Minibinder design against a 3-hydroxyacyl-CoA dehydrogenase NAD binding domain-containing protein from Acidimicrobiia

Target: MTDSVRTVGVVGTGVIGAGWTVRVLARGHDVVAWDPAPDAEDRLRAAIERDWPSAVKLGLFPKADPSRFMWADSAEDLAGRVDWIQESAPENEVVKRPLLQALAAHSGPEVIIASSSSGLLPPQPSGRLRPSGAGADRTPV

Starting binder, 84 residues: MKELKFKSKDGKSRVTAYKDENGKIFLDLKLSSEDPDELREFLEKAYEKIGKKLNLSERQREFFGPFAEFDVLFREALLELKEQ

Predicted structure:
Amino acid sequence: MTDSVRTVGVVGTGVIGAGWTVRVLARGHDVVAWDPAPDAEDRLRAAIERDWPSAVKLGLFPKADPSRFMWADSAEDLAGRVDWIQESAPENEVVKRPLLQALAAHSGPEVIIASSSSGLLPPQPSGRLRPSGAGADRTPV
Amino acid sequence: MKELKFKSKDGKSRVTAYKDENGKIFLDLKLSSEDPDELREFLEKAYEKIGKKLNLSERQREFFGPFAEFDVLFREALLELKEQ
């Protein structure tokens, strides 16, 4: 498998985003990660260190390296540096709507934005997101 | 053709794909299966059908297919979350 190195953007680095990060790194790709929480980068580094032995047991692709991730300065910075965006922010419309708008506005035209925000309304035809109900306050861990 | 949906046989999992007015592609994932092999099969079929209808570029196709594997491993991480 001689595909070029690819970069996956991971937005939201709780339990789900950390899992994505480990799996992408185990595949031999690069990660650019971001989360608004103040100690999220340190927690992601700890999660990678904790979970990497399991990834080794499951098997690594060539050039897999647990250090091949970067922390972005912002969601906008991340969006401009990646080939794909995996978004796992809290199911909270106040948080998720402006985030998805920023990611869309600052990513290249071929970058696909995948969101695990099932239960939230899809973006409006004009690119706006609609508020969802009270369940939007939950935070993925 | 603004929205494409693909659902699992039991209707509990779906992938919804759509484009905004600038052509930006979004995927909305709702995954609700405890069987990783069943989830992998569902996602592989969904991504194949949606990818064909979206007229993906060569670069987009290189990522689109392999994400079925990531989604299975992502589901395993979600099961760990439920045990907290």
């Amino acid at each position: 498998m001689t595909d070029s190195v690819r970069t996956v953007g991971v937005v939201g680095t709780g339990v789900i985003g950390a899992g994505w990060t480990v799996r992408v790194l185990a595949r031999g790709h690069d990660v650019v990660a971001w989360d608004p929480a103040p100690d999220a980068e340190d927690r992601l580094r700890a999660a990678i260190e904790r979970d990497w032995p399991s990834a080794v047991k499951l098997g690594l692709f060539p050039k897999a390296d647990p250090s091949r991730f970067m922390w972005a300065d912002s969601a906008e910075d991340l969006a401009g540096r990646v080939d794909w965006i995996q978004e796992s922010a809290p199911e909270n419309e106040v948080v998720k709507r402006p985030l998805l708008q920023a990611l869309a506005a600052h990513s290249g035209p071929e970058v696909i934005i995948a969101s695990s925000s099932s239960g939230l309304l899809p973006p409006q035809p004009s690119g706006r997101l609609r508020p969802s109900g009270a369940g939007a306050d939950r935070t993925p861990v | 053709m603004k929205e494409l949906k693909f659902k699992s046989k039991d209707g509990k999992s779906r992938v919804t794909a759509y484009k905004d007015e600038n052509g930006k592609i979004f995927l909305d994932l709702k995954l609700s299966s405890e069987d990783p092999d069943e989830l992998r099969e569902f996602l592989e079929k969904a991504y194949e059908k949606i990818g064909k209808k979206l007229n993906l570029s060569e670069r987009q196709r290189e990522f689109f297919g392999p994400f079925a594997e990531f989604d299975v491993l992502f589901r395993e991480a979600l099961l760990e979350l439920k045990e907290q």

The binder's strand 3 pairs with the target strand at I113 and S115, while its helix 2 covers a hydrophobic patch formed by target W20, W84 and I112. Target R6, R23, R27, D83 and E110 give this patch a charged rim. All structures and outcomes here come from a structure prediction model, and none has been measured. Each trial changes the parent, meaning the best binder so far.

Trial 1. E3->D leaves predicted binding about the same. Neither acid makes a lasting target contact from this position in strand 1, and the starting design remains the parent.

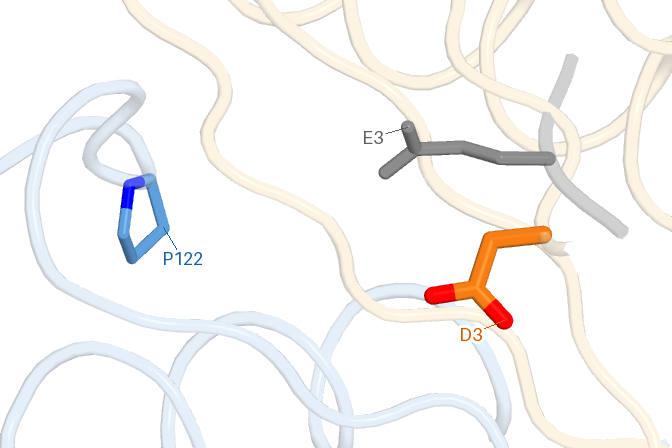
E3->D near target P122, with the old side chain gray, the new one orange and target residues blue. Each close-up shows one of several predicted models, with close polar atoms joined by dashes; a bond that most other predictions lack is treated as absent in the text.

Trial 2. D28->N is predicted to be neutral and is not kept. Both side chains only graze target S115 and S117 from strand 3, so the charge seems to matter little in this pose.

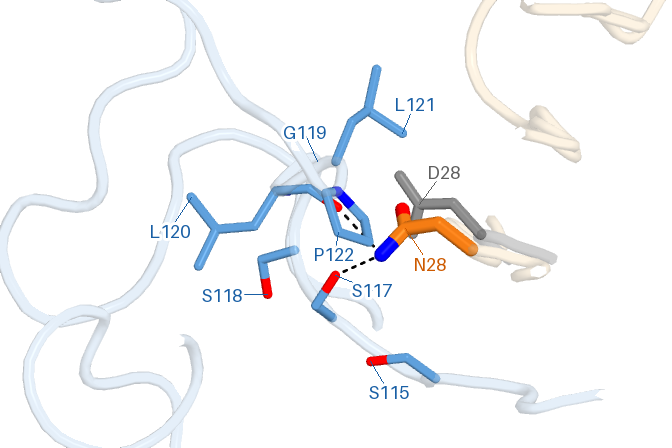
D28->N with target S115, S117, S118 and L120.

Trial 3. F63->Y has little predicted effect, and the parent stands. The added hydroxyl in helix 2 hydrogen-bonds to target D83, but the ring leaves target W84. The polar gain may offset the lost packing.

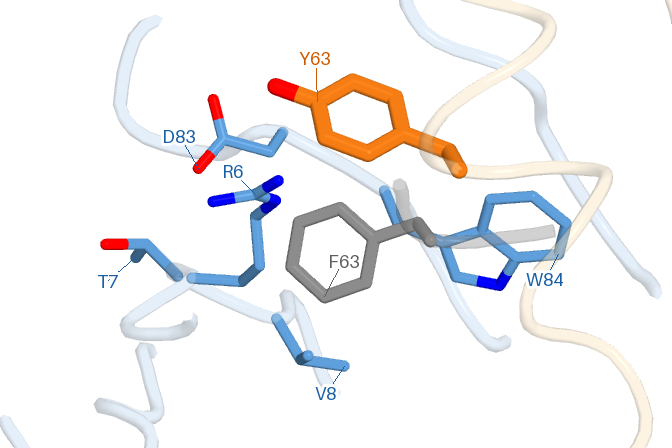
F63->Y with target R6, D83 and W84.

Trial 4. P66->M + F67->I is predicted to bind much like the parent and is set aside. In helix 2, M66 reaches target H29, where proline only brushed target R27. The smaller I67 still meets target W20 and W84 but loses V8, suggesting that this position can do without a ring.

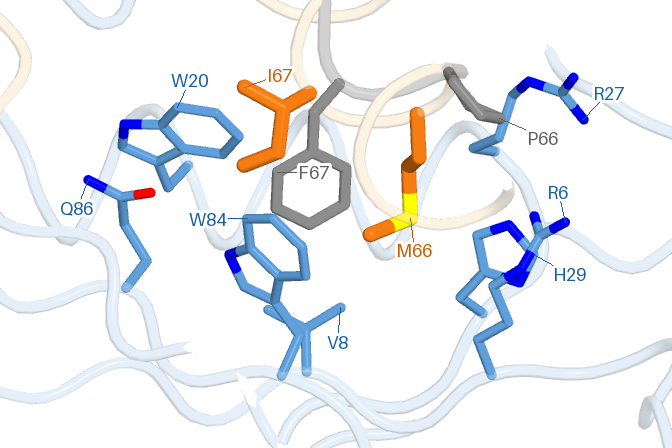
P66->M + F67->I with target V8, W20, H29 and W84.

Trial 5. F74->Q is predicted to improve binding and is carried forward. Phenylalanine, late in helix 2, rested against target W20. Glutamine instead hydrogen-bonds to the backbone of target I16 and W20 and lies against G19. Its amide probably suits a spot where the target helix exposes its main chain.

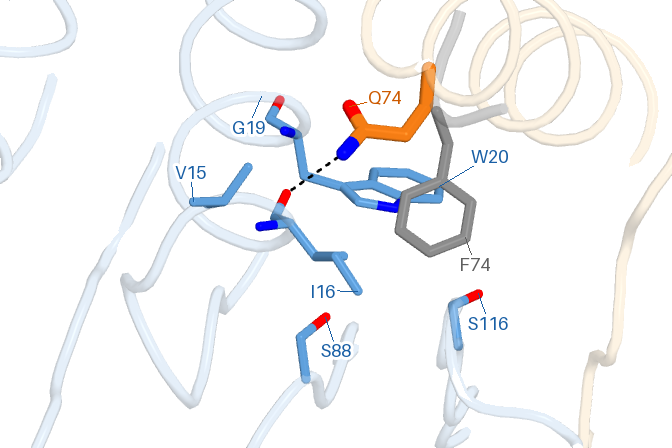
F74->Q with target I16, G19 and W20.

Trial 6. F70->M + D71->H improves predicted binding again, and both changes join Q74 in the parent. Flexible M70 keeps the phenylalanine's contacts with target W20, R23, V24 and R27, and H71 settles against target W20, which aspartate hardly reached. Binder R59 gains a salt bridge to target E110, while binder E62 moves from target R6 to S4. Fuller coverage of the tryptophan may help, but neither change is tested alone.

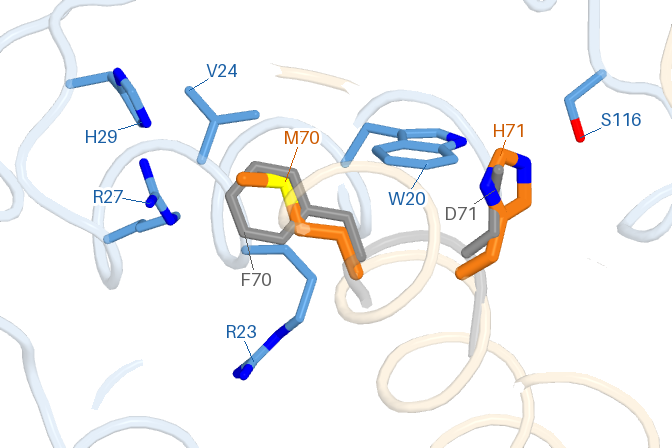
F70->M + D71->H with target W20, R23, V24 and R27.

Trial 7. L78->Q is predicted to impair binding and is dropped. Neither residue has a steady target contact from this part of helix 2, so local contacts do not explain the loss. The pose shifts, returning binder E62 to target R6.

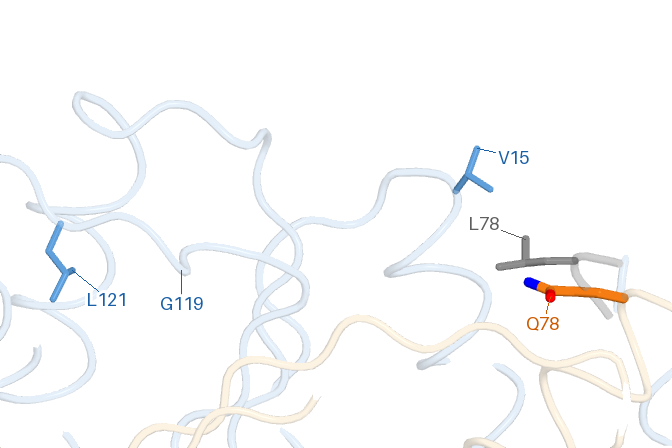
L78->Q with target V15, G119 and L121.

Trial 8. P66->M + Q74->F is predicted to impair binding severely. Position 66 trades target R27 for V5 and H29. Binder Q74 lies against target W20 and R23 in this parent, and phenylalanine keeps only R23. The result agrees with trial 5, though M66 may share the blame.

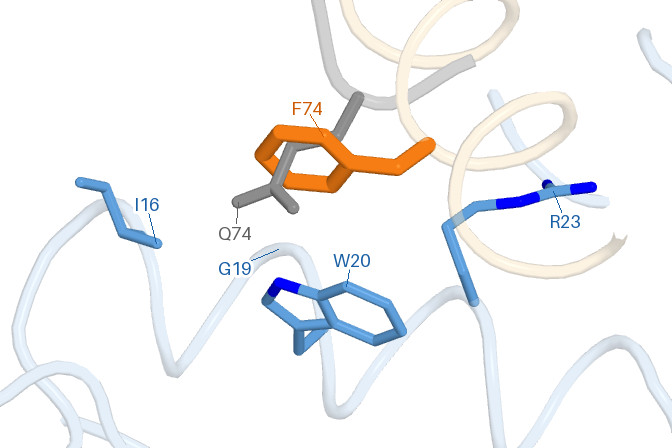
Q74->F with target I16, G19, W20 and R23.

Trial 9. Y18->K + F63->Y + Q74->R impairs predicted binding. In strand 2, K18 loses the tyrosine's faint contact with target T139. Binder Y63 keeps target W84 but turns from V5, V8 and H29 toward R6 and D83, and binder R74 exchanges target R23 for G19. Lost hydrophobic packing or a positive charge near target R23 could be responsible.

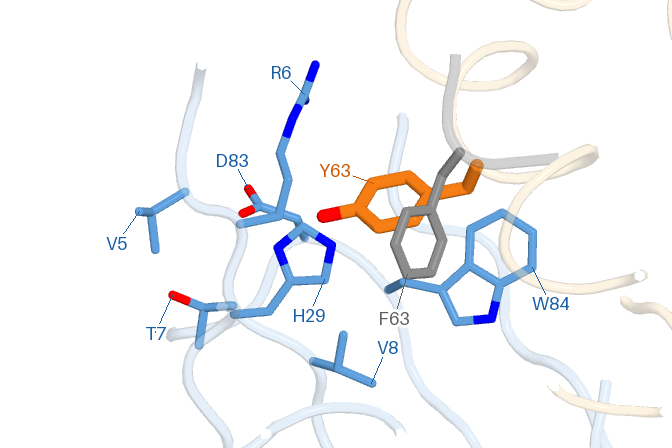
F63->Y with target V5, R6, V8, H29, D83 and W84.

Trial 10. R14->L + K24->R + L27->Y is predicted to impair binding greatly. Position 14, in strand 2, has no stable target contact either way. In strand 3, R24 retains the lysine's hydrogen bonds to target S107, G108 and V111, and Y27 retains the leucine's packing against target W84, I112 and A114. The pose moves, but these preserved contacts leave the large loss unexplained.

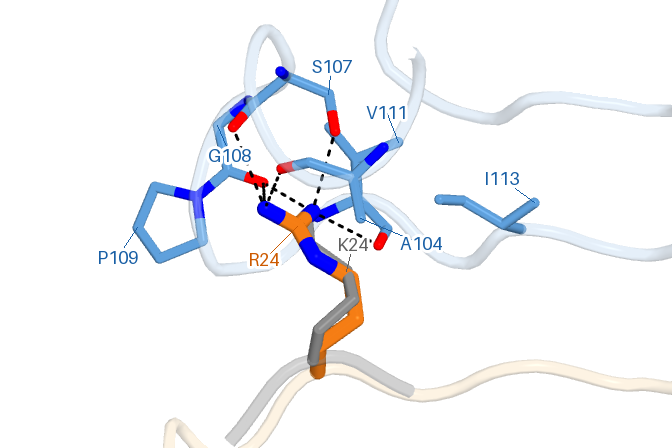
K24->R with target A104, S107, G108 and V111.

Trial 11. P66->V + L73->I sharply impairs predicted binding. Valine meets target R27 as proline did, but I73 nearly loses the leucine's contact with target R23. Both new side chains are beta-branched and may reshape helix 2, although their effects cannot be separated.

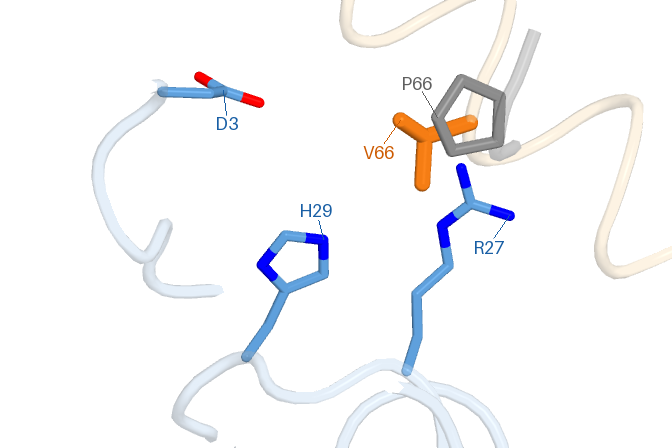
P66->V with target D3, R27 and H29.

Trial 12. K24->F + L27->T + F63->M is predicted to impair binding heavily. Phenylalanine cannot supply the lysine's hydrogen bonds to target S107, G108 and V111. Binder T27 preserves the strand pairing but loses the packing against target W84, I112 and A114, while binder M63 gives up target V5, V8 and H29 for R6. A polar anchor and hydrophobic packing disappear together, and either could matter.

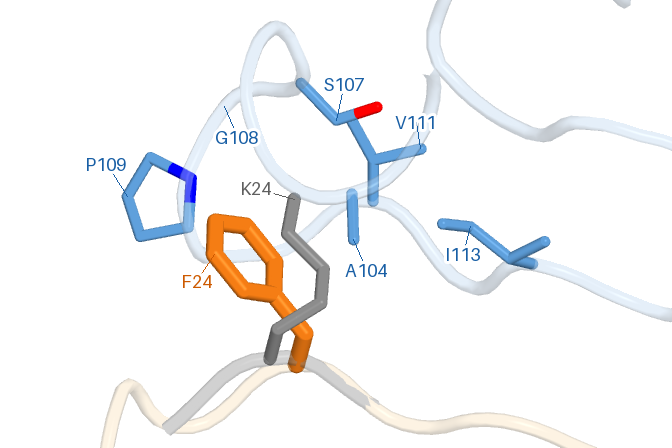
K24->F with target A104, S107, G108, P109 and V111.

Trial 13. With K30->F + Q60->E, predicted binding is greatly impaired. In strand 3, F30 replaces a salt bridge to target E91 with packing against S117 and S118. In helix 2, E60 loses the glutamine's contact with target I112 and its hydrogen bond to the E110 backbone. Glutamate cannot donate that bond and may also be repelled by target E110.

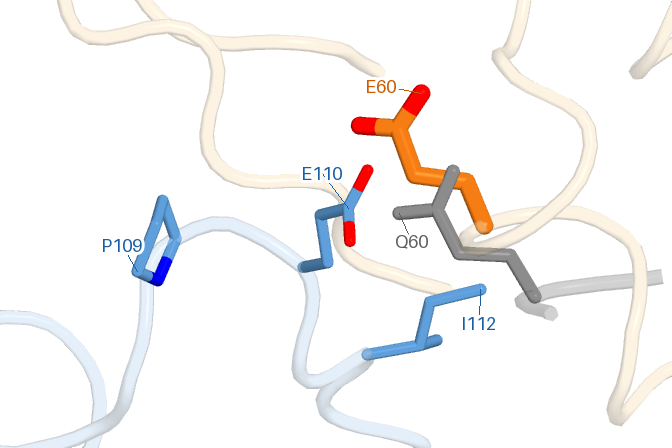
Q60->E with target P109, E110 and I112.

Trial 14. F63->I is predicted to impair binding. Isoleucine still touches target V5 and W84 but no longer reaches V8 or H29. This single change suggests that the broad phenyl ring fills the pocket better than a shorter, branched side chain.

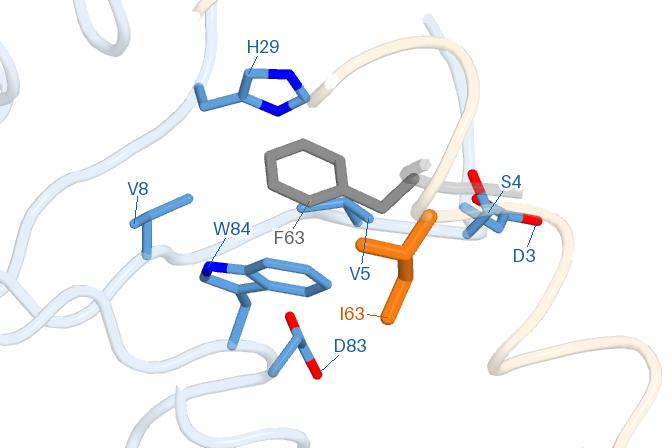
F63->I with target V5, V8, H29 and W84.

Trial 15. L27->M + P66->L strongly impairs predicted binding. Binder M27 maintains the strand pairing but loses target W84, and binder L66 moves from target R27 to H29. Leucine at 27 may fit the tryptophan better, though replacing the proline could also contribute.

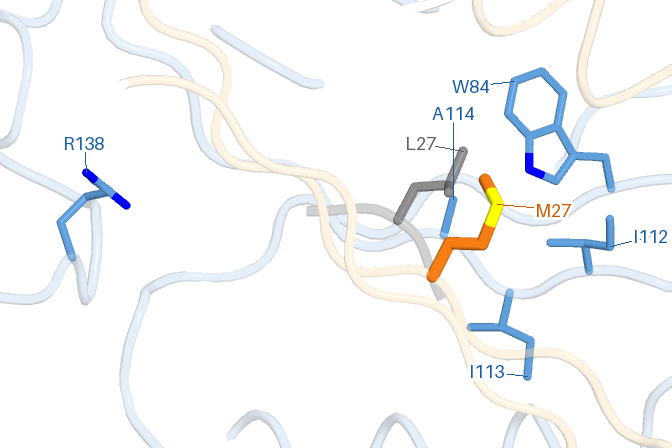
L27->M with target W84, I112 and A114.

Trial 16. E34->Y + S57->N makes little difference to predicted binding, so the trial 6 design remains the parent. Both positions lie in binder loops. Residue 34 has no persistent target contact, and asparagine reproduces the serine's hydrogen bond to target E110.

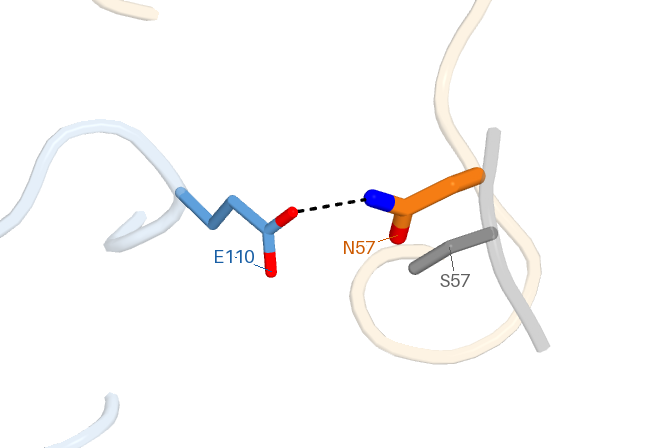
S57->N with target E110.

Trial 17. R14->M + H71->F is predicted to impair binding. Position 14 again lacks a target partner, and F71 lies against target W20 as histidine did. Elsewhere, binder L29 loses its backbone hydrogen bond to target S117. The smaller, polar ring may fit better, but the change at 71 is not isolated.

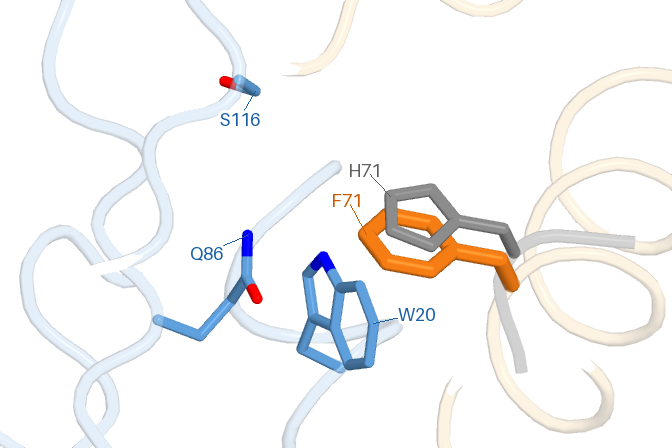
H71->F with target W20, Q86 and S116.

Trial 18. Q60->E + L73->I is predicted to impair binding severely. Binder E60 again loses target I112 and the bond to the E110 backbone, and binder I73 again draws away from target R23. Each change has accompanied a large loss before, which casts suspicion on both without separating them.

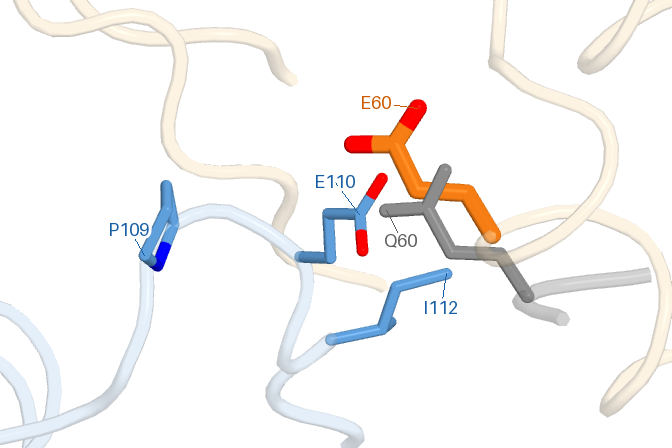
Q60->E beside target P109, E110 and I112.

Trial 19. K5->T + K7->Y + F67->V is predicted to improve binding and becomes the parent. Neither lysine in strand 1 held the target. Now the T5 backbone pairs with target D137 and T139, while Y7 pairs with target T139 and V141 and leans on R138. Binder E3 also gains a salt bridge to target R130. Binder V67 keeps target W84 but gives up W20, Q86 and A114. Threonine and tyrosine both favor strands and may encourage the new pairing, although no single change can take the credit.

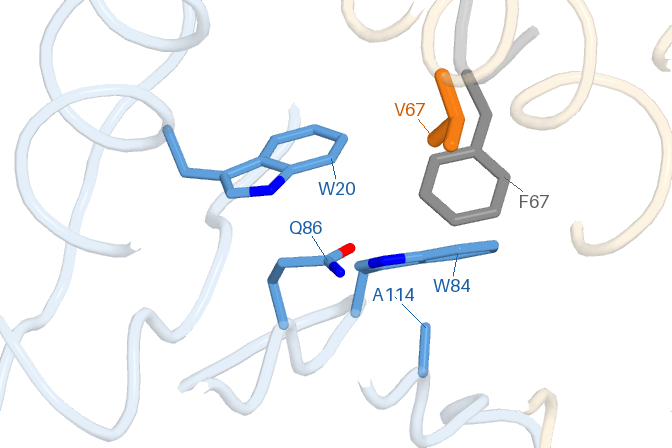
F67->V with target W20, W84, Q86 and A114.

The best design comes from trial 19 and is predicted to bind far better than the start. It carries K5->T + K7->Y + F67->V + F70->M + D71->H + F74->Q.

Final binder: MKELTFYSKDGKSRVTAYKDENGKIFLDLKLSSEDPDELREFLEKAYEKIGKKLNLSERQREFFGPVAEMHVLQREALLELKEQ

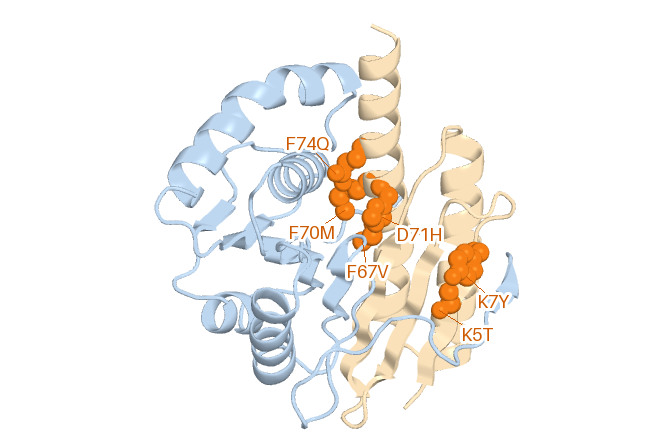
The final complex, with the target pale blue, the binder pale orange and side chains that differ from the start as orange spheres.

The predictions favor a binder that pairs with the target along two strands: binder residues 25 to 29 with target I113 to S117, and strand-forming T5 and Y7 with target D137 to V141. They favor hydrogen-bond donors, binder K24 and Q60, against the target loop from S107 to V111. Around target W84 they favor hydrophobic L27, F63 and F64, with a smaller aliphatic residue tolerated at binder position 67. Along the target helix bearing W20 and R23, the favored binder face combines hydrophobic P66, M70 and L73 with polar H71 and Q74.

Single changes argue against phenylalanine at binder position 74, isoleucine at 63 and glutamine at 78. Combined changes argue, less specifically, against an acid at 60, isoleucine at 73, phenylalanine at 71, and replacing binder K24 or L27.